Student: A phenylalanine sits among the helices at the heart of this site, on a bacterial DUF4143 domain-containing protein.

The target sequence is: MAALGLGPDDLLADLNTFGLLFETMCVRDLRVYADSLQGNVYHYRDKNGLECDAVVHLRNGSYGLVEIKLGGDRLIEEGAQTLLRLARKIDVTKMKVPSFLMVLTGTSKYAFRREDGVLVVPVGCLKD

The starting minibinder, 93 residues long, is: SGYESFMLRFISEVEKLIKKKADKSLKKVAKKHGKDSKKYKKLKKEIDNVMKSDLYQVYVKSDGDFEKFFKLFLKMFLKKTKKIRIFEKKALN

Predicted structure:
Amino acid sequence: MAALGLGPDDLLADLNTFGLLFETMCVRDLRVYADSLQGNVYHYRDKNGLECDAVVHLRNGSYGLVEIKLGGDRLIEEGAQTLLRLARKIDVTKMKVPSFLMVLTGTSKYAFRREDGVLVVPVGCLKD
Amino acid sequence: SGYESFMLRFISEVEKLIKKKADKSLKKVAKKHGKDSKKYKKLKKEIDNVMKSDLYQVYVKSDGDFEKFFKLFLKMFLKKTKKIRIFEKKALN
């Protein structure tokens, strides 16, 4: 990247902008999907720094945690570990266990379930 | 398909973002040198050339390989934003 004449701060800003745009569009598609199931999508952040890209609430009271990643094995693994950490920090005396943990990504061609139970779902599968 | 619809919309949004960055650069140069200046006219021509590169062709070349698409698309996005910054810096000097 330095060979392209970009400064480190410029490169980081552009990467963040690209990722945020992808995330914003994924959340829009999640809202359409959730709406078809008579549910809602929220961004979650609490005072303790627990944060989730999207929380999908369904009418039946169940919910899922979603992390959005551009793709590639490393980013998908990172997203899965974040979701597992978030799930462990949920106060089960006050909230149900999440019904699903999902990494929403641009690079996977098909949806699959990891050995740890985290779903990996390509963004294109939301409209089928 | 939902994939194609998403990717076409994503390409469109990225093009809007690049255009917004280019317009901001043109405004800066117009403030400093004026819209009739040689500096402004040169920058506008350079930006027009950056905007001619077709991000959709990256999508077509990827032929359904999602990882290939995102790698090439990100690379082209970074290349375009870099060119705009270089051209702006030259025009402001």
């Amino acid at each position: 990247m330095a060979a392209l004449g970009l400064g480190p701060d410029d490169l980081l800003a552009d990467l963040n902008t690209f990722g945020l745009l992808f995330e914003t569009m994924c959340v829009r598609d999640l809202r359409v999907y959730a709406d078809s199931l008579q549910g809602n999508v929220y961004h979650y952040r609490d005072k303790n720094g627990l944060e989730c890209d999207a929380v999908v609430h369904l009418r039946n009271g169940s919910y899922g945690l979603v992390e959005i990643k551009l793709g590639g094995d490393r980013l998908i693994e990172e997203g899965a570990q974040t979701l597992l950490r978030l799930a462990r920090k949920i106060d089960v005396t006050k909230m149900k266990v999440p019904s699903f943990l999902m990494v929403l990504t641009g690079t996977s061609k098909y949806a699959f379930r990891r050995e740890d139970g985290v779903l990996v779902v390509p963004v294109g599968c939301l409209k089928d | 398909s939902g994939y194609e619809s998403f990717m076409l919309r994503f390409i469109s949004e990225v093009e809007k973002l690049i255009k917004k960055k280019a317009d901001k650069s043109l405004k800066k140069v117009a403030k400093k040198h004026g819209k009739d200046s040689k500096k402004y006219k040169k920058l506008k021509k350079e930006i027009d050339n950056v905007m001619k590169s077709d991000l959709y062709q990256v999508y077509v070349k990827s032929d359904g390989d999602f990882e290939k698409f995102f790698k090439l698309f990100l690379k082209m996005f970074l290349k375009k934003t870099k060119k705009i910054r270089i051209f702006e810096k030259k025009a402001l000097n």

What surrounds that ring?

Tutor: That is the target's Phe18. Together with Leu21, Phe22 and Met25, it forms a nonpolar surface flanked by Asp10, Asp14 and Asp29. The binder covers it with its first and fourth helices. All structures and binding effects here are computed predictions, not measurements.

Student: Estimate whether the binder mutation Leu17→Phe improves, impairs or maintains binding.

Tutor: It likely improves predicted binding. In the first helix, leucine rests against the target's Thr17, while phenylalanine also reaches Leu21. The larger ring probably covers more of the nonpolar surface. This variant becomes the parent sequence.

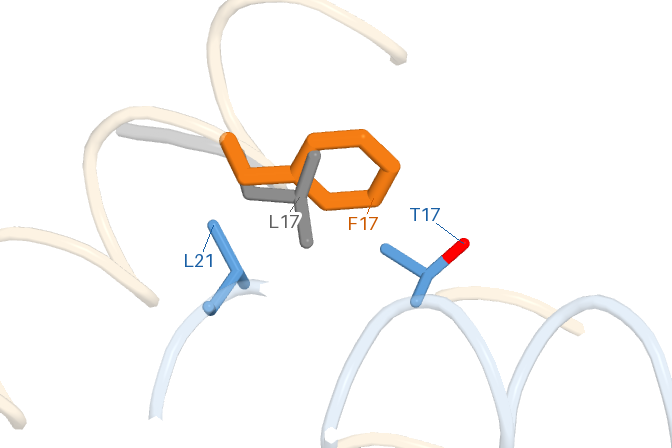
Leu17→Phe beside target Thr17 and Leu21, with the old side chain gray, the new one orange and target residues blue. The close-ups each come from a single predicted structure, whose polar contacts are dashed; a bond that most other predictions lack is treated as absent in the text.

Student: If we introduce Phe77→Met, should we expect a better binder?

Tutor: No, expect no meaningful change. This fourth-helix residue keeps the target's Phe18 but lets go of Asp14, and neighboring contacts rearrange. A flexible nonpolar chain seems an adequate substitute for the ring. The parent keeps Phe77.

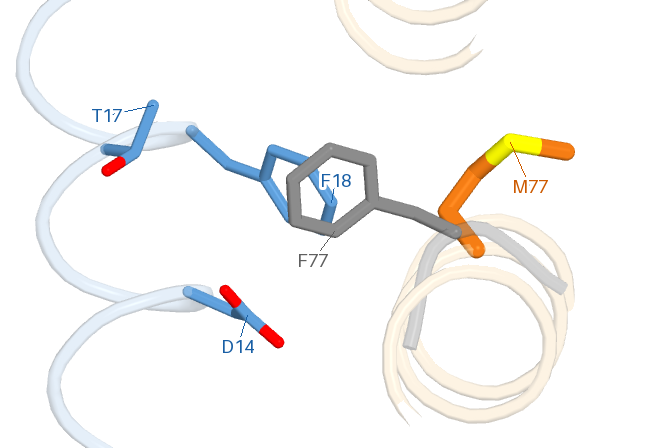
Phe77→Met with target Asp14, Thr17 and Phe18.

Student: After Arg85→Lys, does binding go down?

Tutor: Yes, it is predicted to fall. Arginine, late in the fourth helix, lies against the target's Leu6 and Asp10 and forms a salt bridge with Asp14. Lysine retains only Leu6. Both are positive, so arginine's reach and broad guanidinium group probably matter. Arg85 stays.

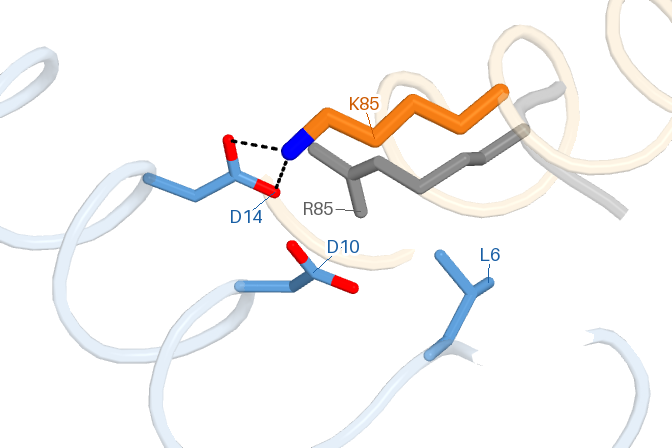
Arg85→Lys with target Leu6, Asp10 and Asp14.

Student: Claim: Phe6→Trp + Phe10→Met + Val14→Leu binds better than the parent sequence. Agree or disagree?

Tutor: Disagree; it is predicted to bind far worse. All three sit in the first helix. Trp6 keeps the contacts with the target's Phe22, Met25, Cys26 and Val123 and adds a hydrogen bond to Asp29. Met10 holds on to target Phe18 and Met25 but loses Leu21 and Phe22, while Leu14 lacks even valine's faint contact. Thinner packing at position 10 is a plausible cause, though the mutations cannot be separated. None is kept.

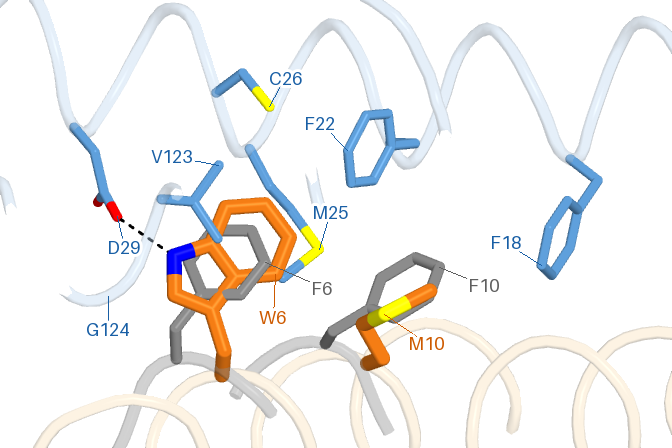
Phe6→Trp and Phe10→Met with target Phe18, Phe22, Met25, Cys26, Asp29 and Val123.

Student: Rate Leu74→Thr as positive, negative or null for affinity.

Tutor: Negative, by the prediction. Leucine in the fourth helix nestles against the target's Leu15 and Phe18, which threonine only grazes. A shorter, more polar side chain probably leaves that patch poorly covered. We keep Leu74.

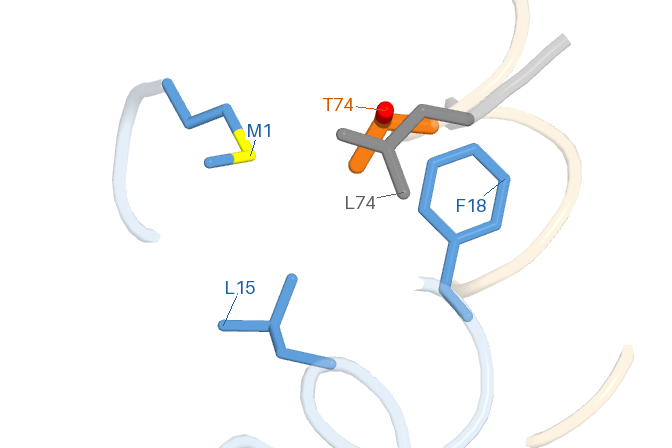
Leu74→Thr with target Leu15 and Phe18.

Student: Would you estimate that Lys89→Glu improves, impairs or maintains binding?

Tutor: It likely impairs modelled binding. Near the end of the fourth helix, lysine just brushes the target's Leu4. Glutamate has no lasting contact, and the binder shifts position. The charge reversal may contribute, but so faint a contact does not explain the decline. Lys89 remains.

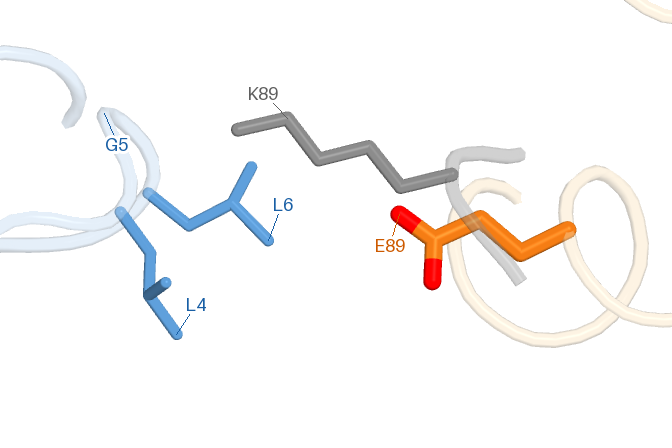
Lys89→Glu with target Leu4, Gly5 and Leu6.

Student: With Tyr3→Met + Ser5→Asp + Thr81→Leu, should we expect improvement?

Tutor: Yes, improvement is expected. At the start of the first helix, tyrosine only skims the target, whereas methionine settles against Gly106, Pro122, Val123 and Gly124. Asp5 forms a salt bridge with target Lys127, where serine had no regular partner. In the fourth helix, Leu81 replaces a hydrogen bond to target Asp14 with packing. Better fit and charge pairing could each help, so no single mutation earns the credit. All three enter the parent sequence.

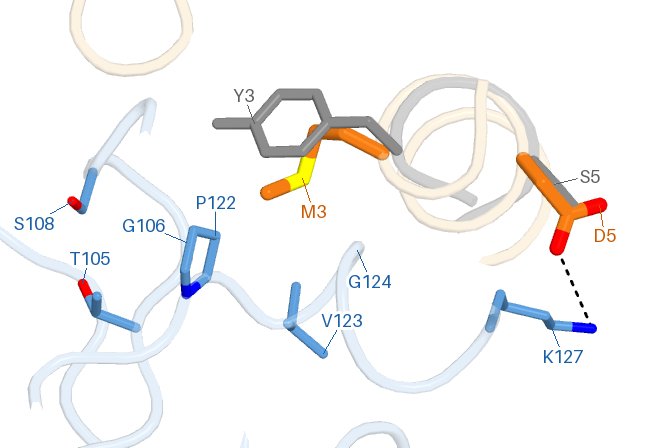
Tyr3→Met and Ser5→Asp with target Gly106, Pro122, Val123, Gly124 and Lys127.

Student: Does Phe73→Leu lower binding?

Tutor: No, predicted binding stays level. Either side chain reaches from the fourth helix to the target's Phe18, which suggests this contact need not be aromatic. Elsewhere, the binder's Val14 and Phe66 gain packing while Met3 loses some. The parent is unchanged.

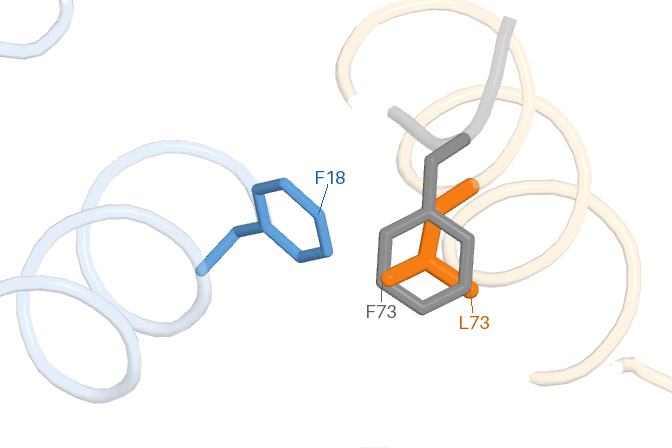
Phe73→Leu with target Phe18.

Student: I claim Phe10→His + Leu78→Phe + Arg85→Met beats the parent sequence. Do you agree?

Tutor: I disagree; the prediction is far worse, and the binder has no reliable placement. In the parent, Phe10 spans the target's Phe18, Leu21, Phe22 and Met25. Leu78 fits against target Leu11, Asp14 and Leu15, and Arg85 pairs with Asp10 and Asp14. Added polarity, extra bulk or lost charge, respectively, could each be responsible. The variant is dropped.

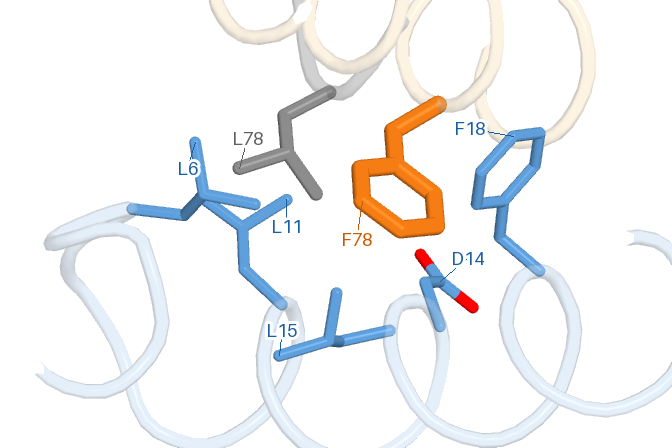
Leu78→Phe with target Leu11, Asp14, Leu15 and Phe18.

Student: How would you rate Phe17→Tyr + Glu67→Ser + Ile86→Gln: positive, negative or null?

Tutor: Null, most likely, in the prediction. Tyr17 preserves the ring's contacts with the target's Thr17 and Leu21. In the fourth helix, Ser67 loosens the contact with target Thr107, and Gln86 meets target Leu6 as isoleucine does. These outlying positions seem tolerant, although opposing effects could cancel. Nothing is carried forward.

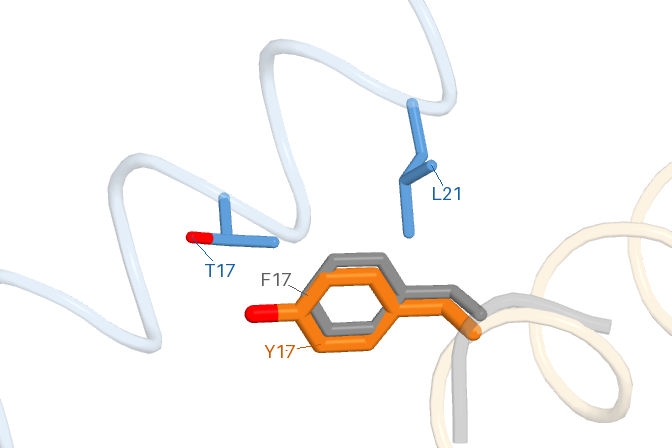
Phe17→Tyr with target Thr17 and Leu21.

Student: Estimate the effect of Arg9→Tyr + Leu74→His + Phe77→Asn.

Tutor: It likely impairs predicted binding severely, leaving no trustworthy arrangement of the complex. Tyrosine cannot supply the salt bridge from Arg9, in the first helix, to the target's Asp29. The other mutations make residues that cover target Phe18 more polar. That fits the earlier decline with threonine at 74, but the blame cannot be divided. The parent stands.

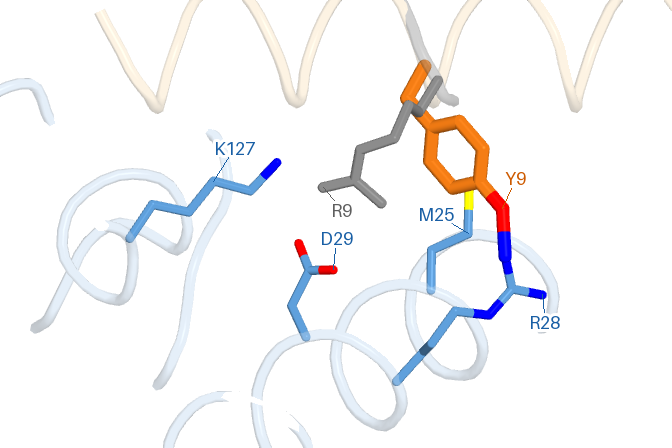
Arg9→Tyr with target Met25, Arg28, Asp29 and Lys127.

Student: If we introduce Ile86→Met + Lys89→Phe + Lys90→Arg, should the binder improve?

Tutor: No, expect about the same binding. At the end of the fourth helix, Phe89 firms up the contact with the target's Leu4, Met86 gives up Leu6 and only brushes Leu4, and position 90 still has no regular partner. The binder's Arg85 gains a hydrogen bond to the target's Gly5 backbone but loses packing, and the Asp5 salt bridge disappears. Gains and losses may offset, and we keep the parent.

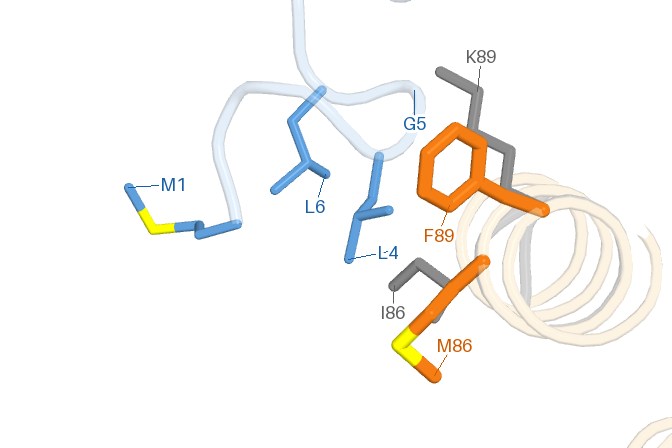
Lys89→Phe and Ile86→Met with target Leu4, Gly5 and Leu6.

Student: Does binding drop after Phe70→Gln?

Tutor: No, it is predicted to hold level. This fourth-helix ring touches the target's Phe18, Phe22, Leu70, Gly106 and Thr107, and glutamine keeps only Leu70. The binder's Phe66 picks up target Phe22 and Gly106, which may compensate. A well-connected residue can evidently be replaceable, though the parent retains Phe70.

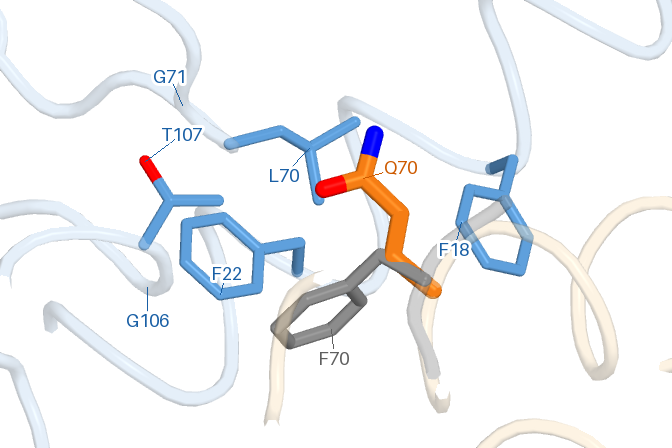
Phe70→Gln with target Phe18, Phe22, Leu70, Gly106 and Thr107.

Student: Claim: Phe66→Ser is a better binder than the parent sequence. Agree or disagree?

Tutor: Agree, it is predicted to bind better. At the start of the fourth helix, phenylalanine leans on the target's Thr107 and Lys109. Serine instead makes a hydrogen bond to the backbone of Gly106. A small hydroxyl probably suits this polar loop better than a bulky ring, even though the binder's Arg85 and Ile86 lose touch with target Leu6. Ser66 joins the parent sequence.

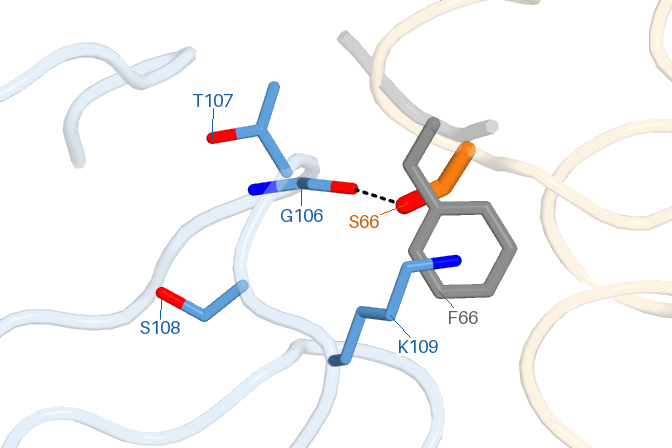
Phe66→Ser with target Gly106, Thr107, Ser108 and Lys109.

Student: Rate Lys28→Phe as positive, negative or null.

Tutor: Most likely null for computed affinity. Neither side chain at this first-helix position makes a lasting contact with the target, so the ring presumably has nothing to bury itself against. Lys28 stays.

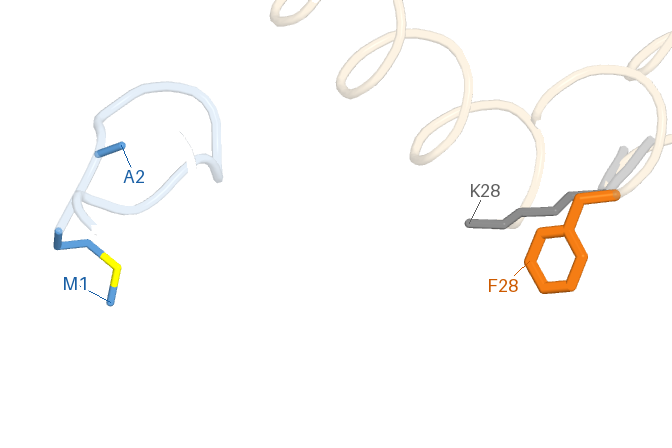
Lys28→Phe with target Met1 and Ala2.

Student: Does Phe70→Met + Phe73→Trp + Arg85→Asn improve, impair or maintain binding?

Tutor: It likely impairs predicted binding greatly, and the binder's position becomes uncertain. Asparagine lacks the charge that pairs Arg85 with the target's Asp10 and Asp14, and tryptophan may crowd target Phe18. Position 70 tolerates glutamine, making methionine a less obvious suspect, but none of these mutations is isolated. We keep the parent.

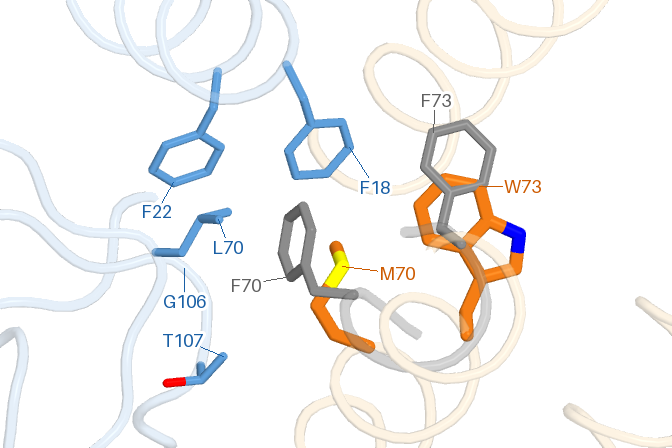
Phe70→Met and Phe73→Trp with target Phe18, Phe22, Leu70, Gly106 and Thr107.

Student: Should we expect Phe6→Arg to improve the binder?

Tutor: No, expect a large decline. Arginine gains a salt bridge to the target's Asp29 and a hydrogen bond to its Leu126 backbone. It keeps target Met25 and Val123 but abandons Phe22 and Cys26. The new polar bonds apparently cannot make up for removing a well-fitted ring from a nonpolar pocket. Phe6 stays.

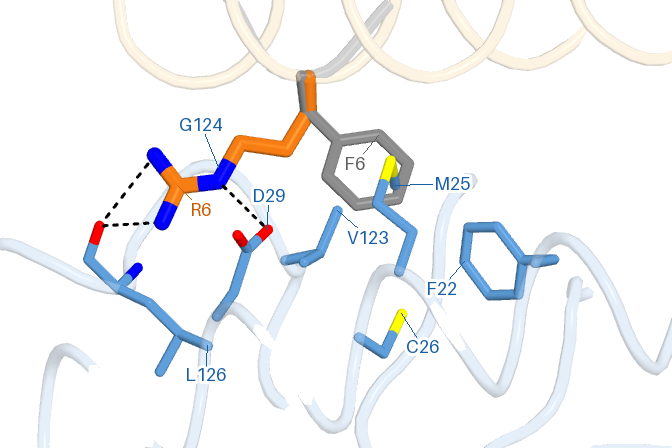
Phe6→Arg with target Phe22, Met25, Cys26, Asp29, Val123 and Leu126.

Student: Which design comes out best overall?

Tutor: The one carrying Tyr3→Met + Ser5→Asp + Leu17→Phe + Phe66→Ser + Thr81→Leu. It is predicted to bind far better than the starting design, with a confidently modelled interface.

Its sequence is: SGMEDFMLRFISEVEKFIKKKADKSLKKVAKKHGKDSKKYKKLKKEIDNVMKSDLYQVYVKSDGDSEKFFKLFLKMFLKKLKKIRIFEKKALN

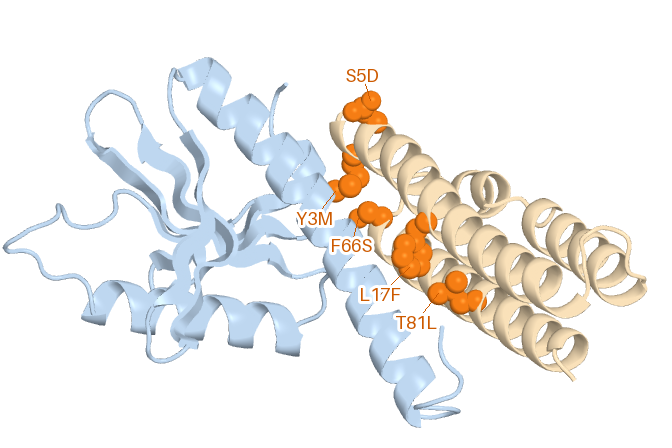
The final complex, with the target pale blue, the binder pale orange and side chains that differ from the start as orange spheres.

Student: So what does this target want from a binder?

Tutor: The predictions favor a nonpolar core. The binder's Phe6 fills the pocket by target Phe22 and Cys26, Leu74 covers target Leu15 and Phe18, and a ring at 17 reaches target Leu21. Phe10 and Leu78 also pack extensively, though they are only varied in combinations. Positions 73 and 77 accept leucine and methionine, respectively, and 70 even accepts glutamine.

Around that core, they favor arginine at 85 for the target's Asp10 and Asp14, and serine at 66 for its Gly106 backbone. The binder's Arg9 pairs with target Asp29 but is never tested alone. Met3, Asp5 and Leu81 are supported only as a group, and the Asp5 salt bridge is absent from the final model.

They argue against arginine at 6, a short polar residue at 74, glutamate at 89, and replacing Arg85, even with lysine.